User: The target is a bacterial winged helix-turn-helix transcriptional regulator: MDENNYINGNGNWTFFSNYAHVLVCLAHKPQPTARQMALQVGITERAVQRILARLIEAGVISVEKAGRRNRYTIHRDRRLRHQLESHRTIGEFIQLIDNEDQAGE

The starting design is a 71-residue minibinder: GLEEDLASTRSRLSFDKRLKRAMAKWRDEARAAGKTDRFNFYAAIVKGLGNIVKELENTVDELEEAVKAAQ

The predicted pose of the binder on its target:
């Protein structure tokens, strides 16, 4: 499924949700493993790895080795890539969702 | 198993509700700012997430019944 299908609404919003969910999981401390994210998001570990790879490719996150595990850094000050969202940063997106978690308790 | 499926589906539902509310806030900000293209963009997201949330609520109901029947 390509990026245009992701935006145009049929099955696309599930992919948007999965990407957003993985990104928010990475912001948590301690940072979850790919297996833990798969359980939280409700997708396969392979799907998590594909999402991580695409987030790295897009410059949203970067990866480094931390012993036996990967550690991901979120580039919170970078702008969202979609032109209609480019006035906002990745950090603002994550914080908005996390604020709803606190309010929606 | 059923219990794991229920837990995962509940987690997805909880997150998608939060995401929908977050996007609704940006939709409302775009409306207030007169940014029609941004409003339409976020409104489409909110509508799509609403459909997903409804489907997940149905799935949770089905899984809850299945777990109860297995007890």
């Amino acid at each position: 499924m390509d990026e245009n299908n992701y935006i145009n609404g049929n099955g696309n919003w599930t992919f948007f949700s999965n990407y957003a969910h993985v990104l928010v999981c990475l912001a948590h401390k301690p940072q979850p493993t790919a297996r833990q994210m798969a359980l939280q998001v409700g997708i396969t570990e392979r799907a998590v790895q594909r999402i991580l790879a695409r987030l790295i490719e897009a410059g949203v996150i970067s990866v480094e080795k931390a012993g036996r595990r990967n550690r991901y850094t979120i580039h919170r000050d970078r702008r969202l890539r979609h032109q209609l969202e480019s006035h906002r940063t990745i950090g603002e997106f994550i914080q908005l969702i996390d604020n709803e978690d606190q309010a929606g308790e | 198993g059923l219990e794991e499926d229920l837990a995962s589906t509940r987690s997805r539902l909880s997150f998608d509700k939060r995401l929908k509310r977050a996007m609704a806030k940006w939709r409302d900000e775009a409306r207030a700012a007169g940014k029609t293209d941004r409003f339409n963009f976020y409104a489409a997201i909110v509508k799509g997430l609403g459909n997903i949330v409804k489907e997940l609520e149905n799935t949770v109901d089905e899984l809850e019944e299945a777990v109860k029947a297995a007890q």

How does it sit on the target?

Expert: Binder helix 1 runs from target L39 and Q40 across a largely nonpolar patch including F16, A20, F93, L96 and I97. Helix 2 meets target W13 and the loop around L84. All structures and binding effects here are computed, not measured.

User: Is S8A+K25E a better binder than the starting design?

Expert: No, it is predicted to be poorer. Binder S8 and S11 lose their hydrogen bonds to the backbone of target L39 and Q40. Binder K25 gives up its salt bridge to target E100, and the new glutamate may repel that acid. Either edit could be responsible.

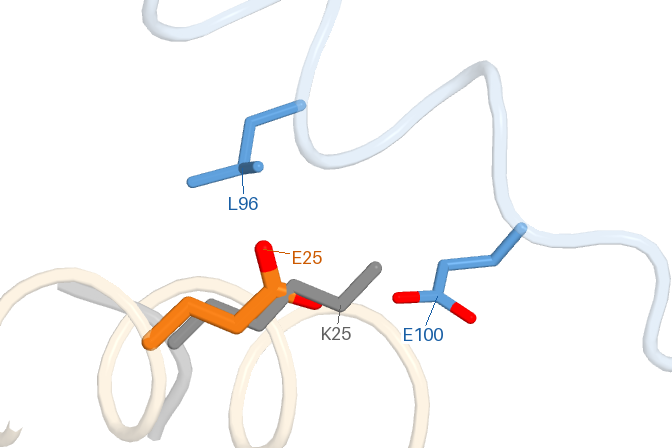
K25E is shown with target L96 and E100, with the old side chain gray, the new one orange and target residues blue. These views use one predicted model apiece and draw its polar contacts as dashes; a bond that most other predictions lack is treated as absent in the text.

User: What happens to binding with S14A+A22G?

Expert: It likely goes up, making this the current lead. A14 only grazes target E105, and G22 gives up alanine's packing against target L96 and I97. However, binder R21 gains a salt bridge to target E105, and K25 settles against L96. Glycine may let the helix sit closer, though the edits' effects cannot be separated.

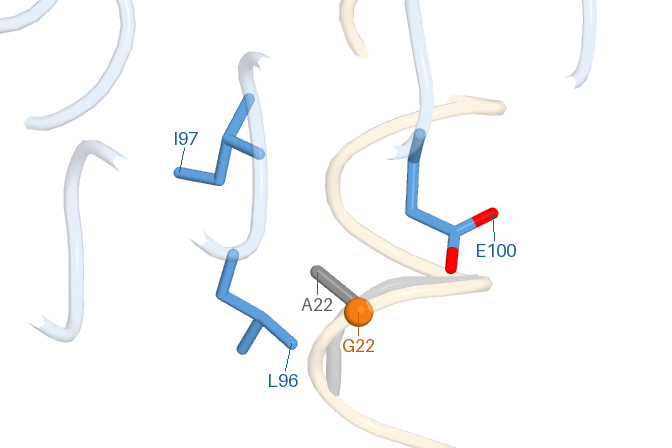
A22G is shown with target L96, I97 and E100.

User: Does F15L keep, gain or lose binding?

Expert: It is likely to lose a great deal. The binder's phenylalanine rests against target A20, H21, V24 and I97, whereas leucine reaches only H21. The smaller side chain probably leaves this pocket underfilled.

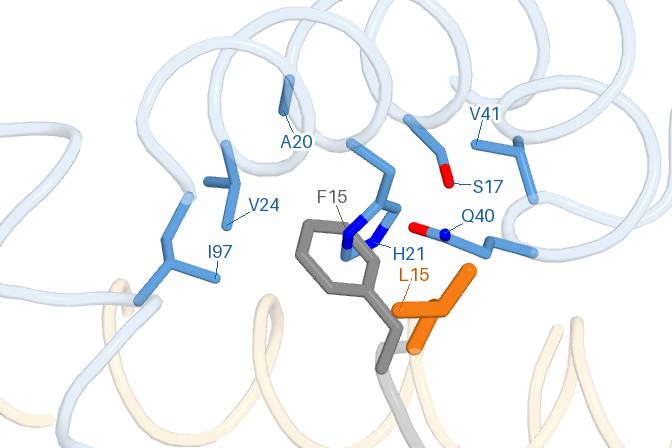
F15L is shown with target A20, H21, V24 and I97.

User: Does G22Y enhance binding?

Expert: No, it sharply reduces predicted binding. Tyrosine adds packing on target L96 and I97 and a hydrogen bond to the L96 backbone. But binder S11, K25 and W26 lose contacts with target Q40, L96 and E92, respectively, suggesting that the bulky ring displaces the helix.

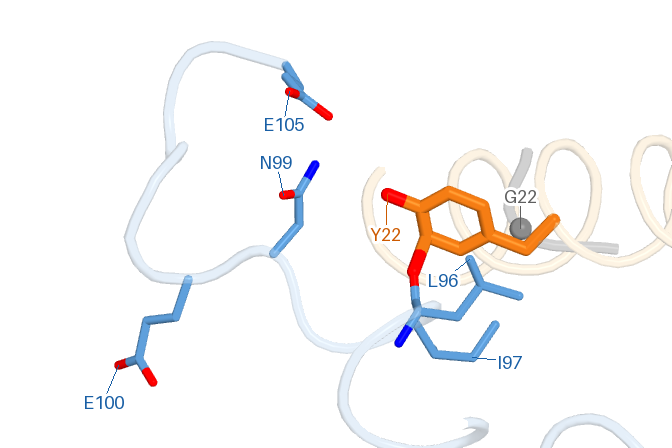
G22Y is shown with target L96, I97 and E100.

User: Is D16N a neutral change?

Expert: No, it is predicted to be beneficial, and it joins S14A+A22G in the current lead. Both side chains hydrogen-bond to target S17, and binder R21 actually loses its salt bridge to target E105, so the contacts don't explain the gain. An uncharged amide may be easier to bury than a carboxylate.

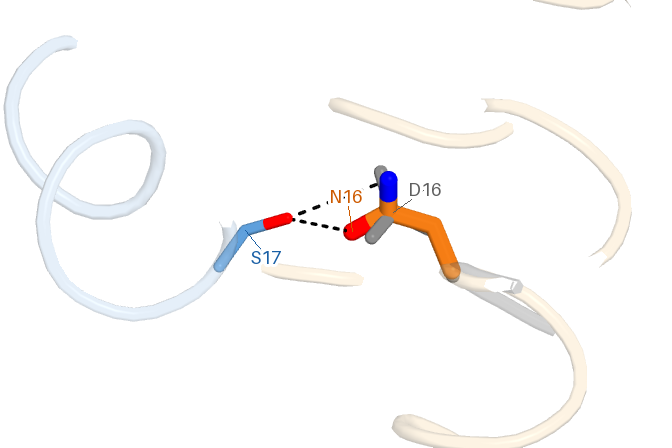
D16N is shown with target S17.

User: Is N16Y+F41V a better binder than the current lead?

Expert: No, it is modelled as far poorer. Y16 leans on target S17 without the hydrogen bond. Binder F41, on helix 2, contacts target Y6, I7, H82, L84 and E85, while valine keeps only I7. Both losses could matter.

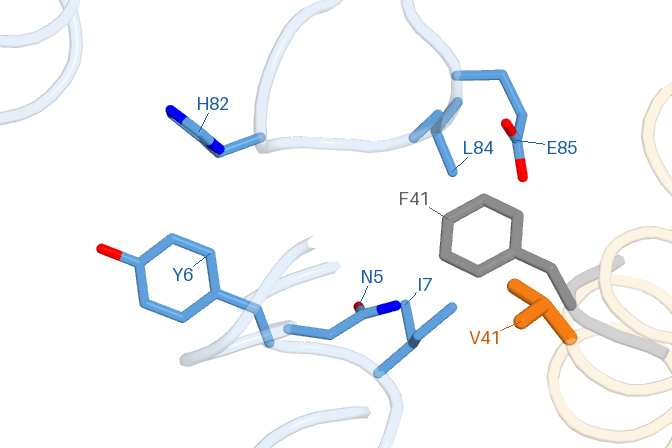
F41V is shown with target Y6, I7, H82, L84 and E85.

User: What does R21L do to binding?

Expert: Binding likely stays put. In the current lead, binder R21 only brushes target E100, and leucine makes no lasting contact, so there seems little to lose. The lead keeps its arginine.

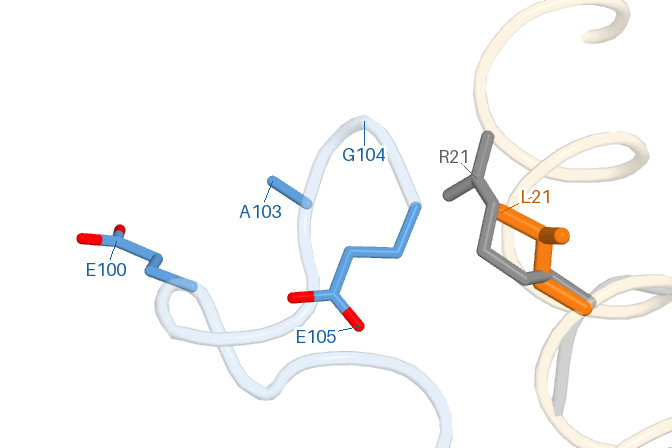
R21L is shown with target E100 and E105.

User: Should S8N+R12N keep, gain or lose binding?

Expert: A large loss is expected. Binder N12 retains the hydrogen bond to the target V41 backbone and swaps target N18 for H21 as its other partner. Binder N8 loses serine's bond to the L39 backbone, and S11 loses its bond to Q40. This polar network seems sensitive to side-chain length, though neither edit is isolated.

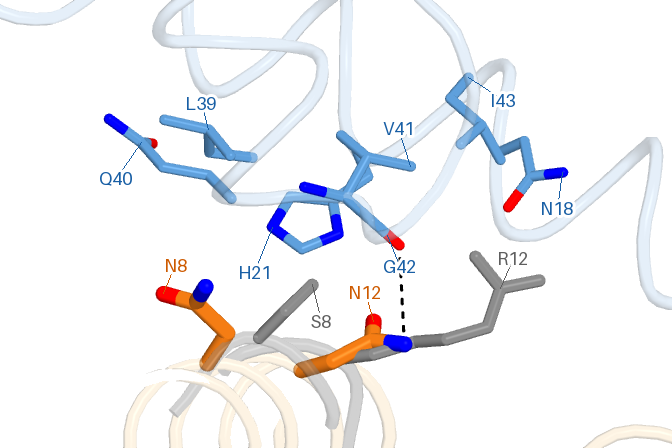
S8N+R12N is shown with target N18, H21, L39, Q40 and V41.

User: Does R18Y+D37V strengthen binding?

Expert: No, predicted binding falls steeply. Binder position 18 stays in marginal contact with target I97, and V37 packs against target L84, which aspartate only skims. Yet binder R38 loses its hydrogen bond to the L84 backbone, and S11 and K25 lose contacts too, perhaps because the binder shifts.

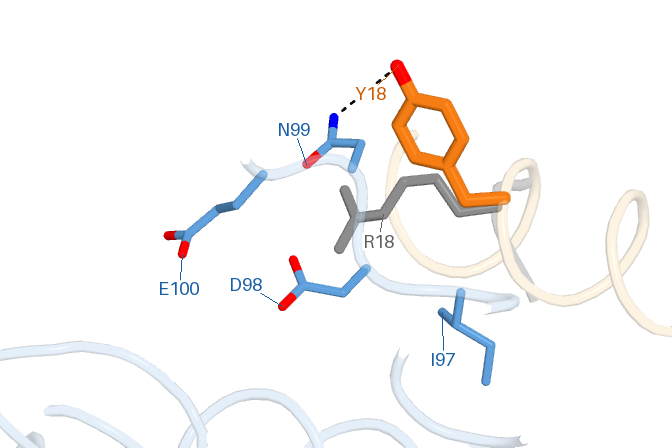
R18Y is shown with target I97 and E100.

User: Is F41I neutral for binding?

Expert: No, it is predicted to be highly detrimental. Isoleucine holds none of the ring's contacts with target Y6, I7, H82, L84 and E85, and binder R38 stops packing on L84. As with valine, a short, branched side chain apparently cannot span this site.

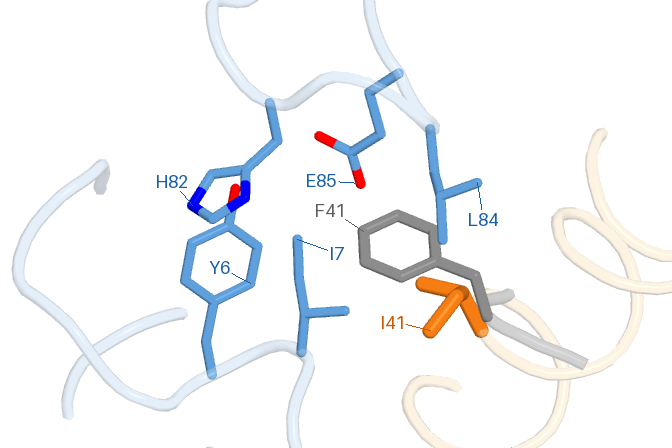
F41I is shown with target Y6, I7, H82, L84 and E85.

User: Does I45V make a better binder?

Expert: No, the two are predicted to be on par, so the lead keeps I45. Valine packs against target W13 and F16 just as isoleucine does, which suggests the extra carbon adds little.

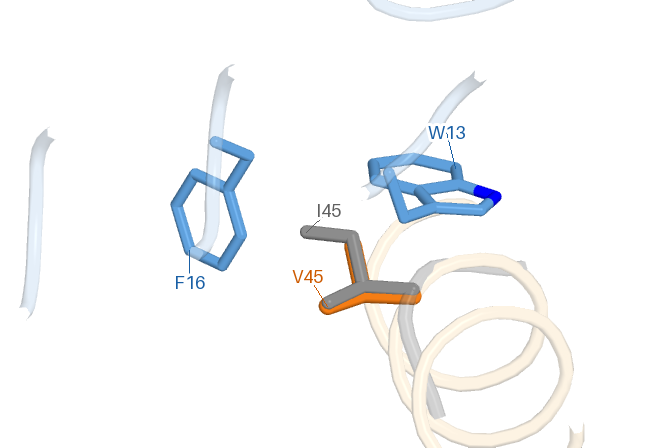
I45V is shown with target W13 and F16.

User: What happens to binding with S8F?

Expert: It likely goes down a long way. The ring lies against target L39 but cannot replace serine's hydrogen bond to that backbone. Binder S11 and R12 also lose bonds to target Q40 and N18. A small hydroxyl appears to suit this spot better than nonpolar bulk.

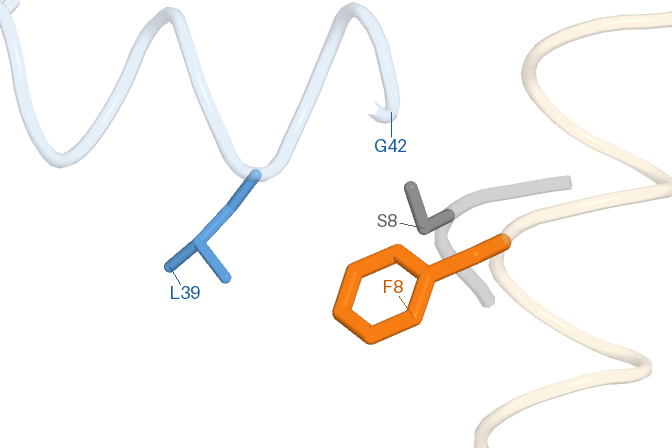
S8F is shown with target L39 and G42.

User: Does R18Y alone keep, gain or lose binding?

Expert: It is likely to lose binding, though less than alongside D37V, implying that D37V adds its own cost. Arginine lightly touches target I97 and E100, and tyrosine I97, N99 and Q102. Such faint contacts explain little, but arginine's charge may suit this acidic stretch.

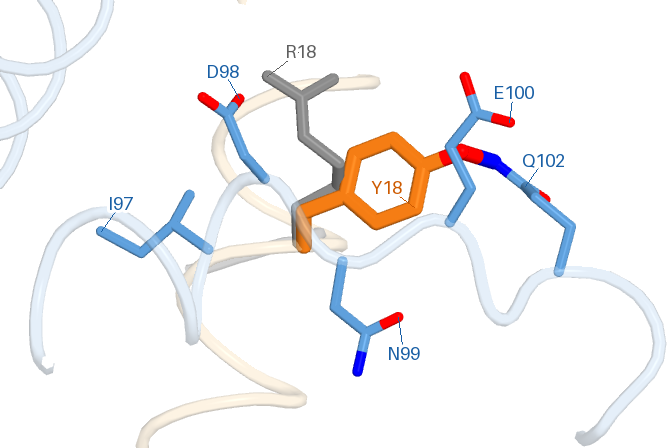
R18Y is shown with target I97, N99, E100 and Q102.

User: Does F15M enhance binding?

Expert: No, it reduces predicted binding, although less than leucine does. Methionine reaches the same target residues as phenylalanine, A20, H21, V24 and I97, but binder S8 and R12 lose hydrogen bonds to target L39 and N18. A flexible chain may seat the helix less firmly than a flat ring.

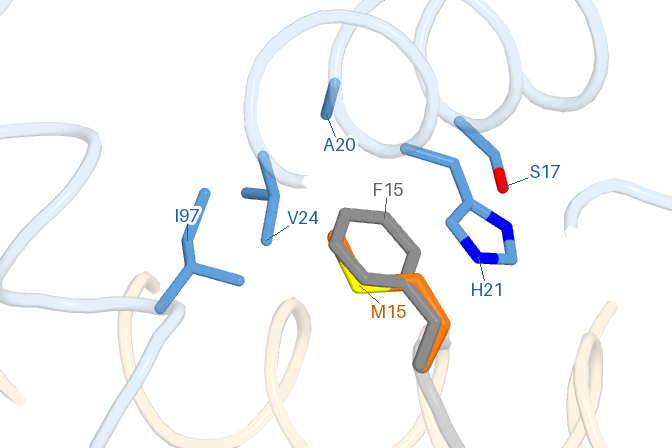
F15M is shown with target A20, H21, V24 and I97.

User: Is M23W a neutral edit?

Expert: No, it is computed to be strongly detrimental. Binder M23 nestles against target F93, and tryptophan may be too large for that space. The variant has no reliable modelled placement, so the explanation is tentative.

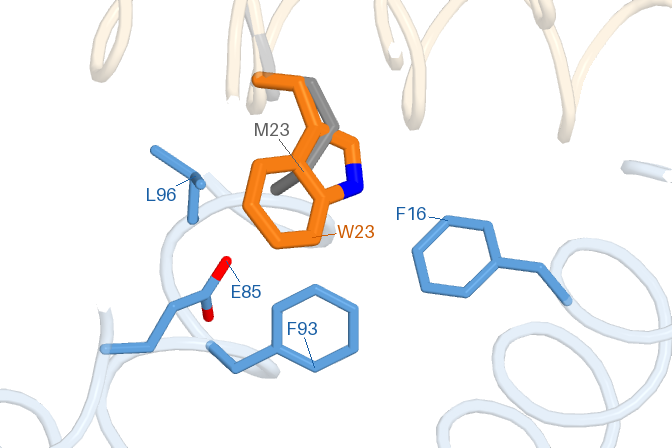
M23W is shown with target F16, F93 and L96.

User: Is L19A+M23A a better binder than the current lead?

Expert: No, it is expected to be much poorer. Binder L19 covers target F16, S17, A20, F93 and I97, while alanine scarcely reaches F16 and I97. A23 contacts target F16 instead of F93, and binder N16 loses its bond to S17. Together, the edits probably hollow out the nonpolar core.

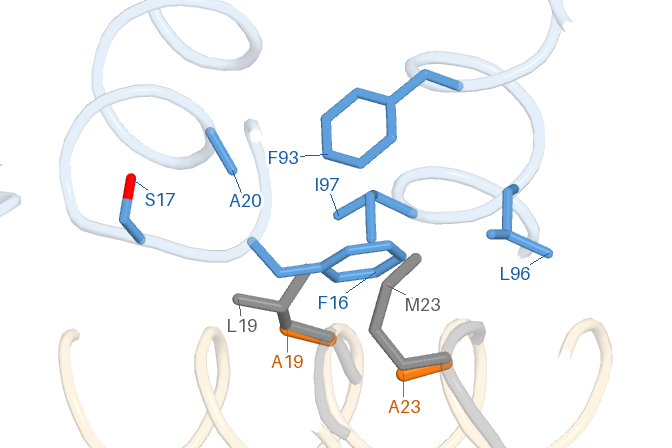
L19A+M23A is shown with target F16, A20, F93 and I97.

User: How does binding respond to R21P+E29Y?

Expert: It likely drops sharply. Y29 forfeits glutamate's salt bridge to target R88. P21 has no stable target contact, but leucine is tolerated there without one, so any harm from proline probably comes from distorting helix 1. Each edit's share is unknown.

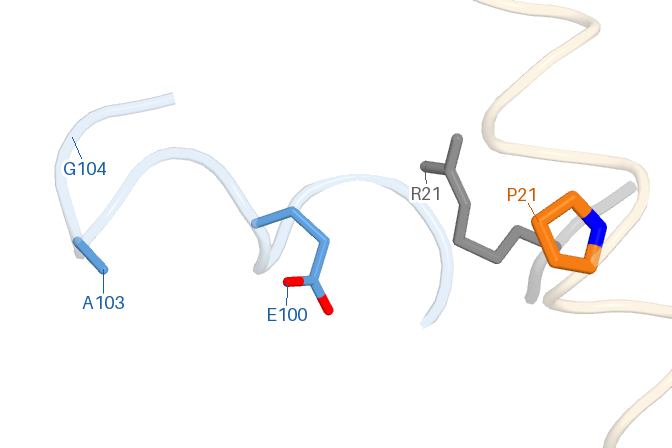
R21P is shown with target E100, A103 and G104.

User: Is R38E expected to keep, gain or lose binding?

Expert: It is likely to lose binding. Binder R38 packs against target L84 and H87, hydrogen-bonding to the backbone of L84 and to H87. Glutamate only skims this loop. It cannot donate those bonds and may be repelled by target E85.

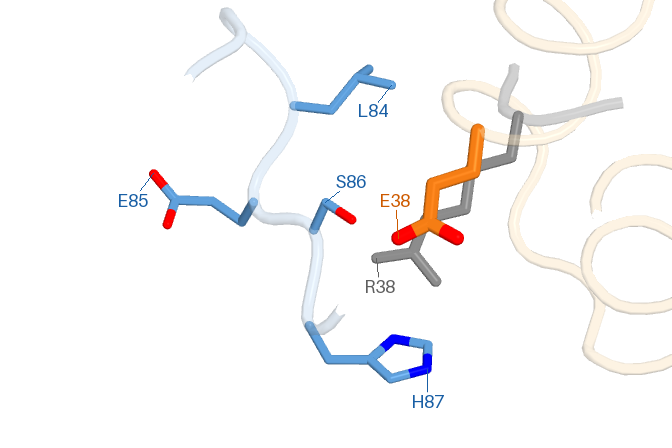
R38E is shown with target L84, E85, S86 and H87.

User: Does F15Y+R18Y improve binding?

Expert: No, predicted binding is greatly reduced, and the pose is too uncertain to assign contacts. The loss exceeds that of R18Y alone, hinting that an added hydroxyl fits poorly where binder F15 meets target A20, V24 and I97.

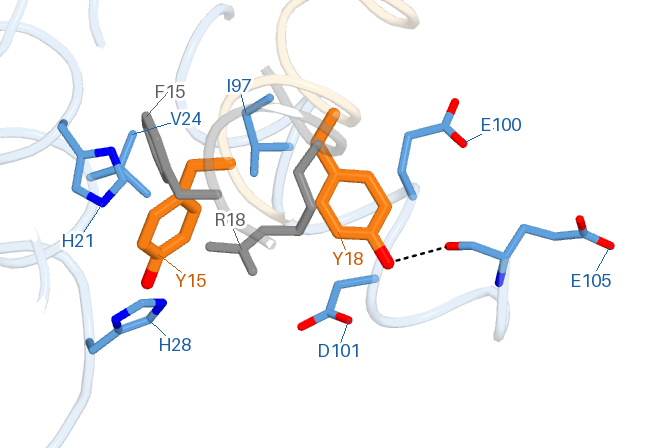
F15Y+R18Y is shown with target H21, V24, I97 and E100.

User: Which design is best overall, and what does this target want?

Expert: The best carries S14A+A22G+D16N. It has a confidently modelled interface and is predicted to bind far better than the start.

Its sequence is: GLEEDLASTRSRLAFNKRLKRGMAKWRDEARAAGKTDRFNFYAAIVKGLGNIVKELENTVDELEEAVKAAQ

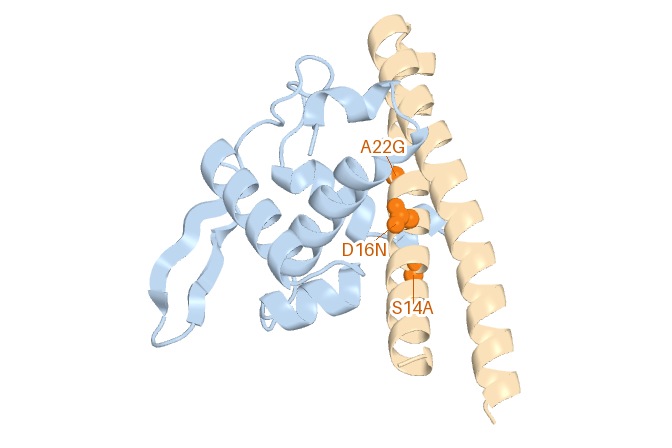
The final complex shows the target in pale blue, the binder in pale orange and the side chains that differ from the start as orange spheres.

The predictions favor a closely fitted nonpolar core on the binder: phenylalanine at 15 against target A20, H21, V24 and I97, and at 41 between target Y6, I7 and the L84 loop. Binder L19 and M23 cover target F93, as does W26, which no step edits. Position 45 accepts isoleucine or valine, and 22 does best small, with glycine favored in combination with A14.

Around that core, they favor binder S8, S11 and R12 bonding to the target backbone from L39 to V41, uncharged N16 facing target S17, and R38 gripping the L84 loop. Binder R18 is worth keeping, as probably is E29 opposite target R88, while 21 tolerates leucine. They argue against shrinking the core residues, adding bulk at 8, 22 or 23, placing an acid at 38 and, less certainly, putting an acid at 25 or proline within helix 1.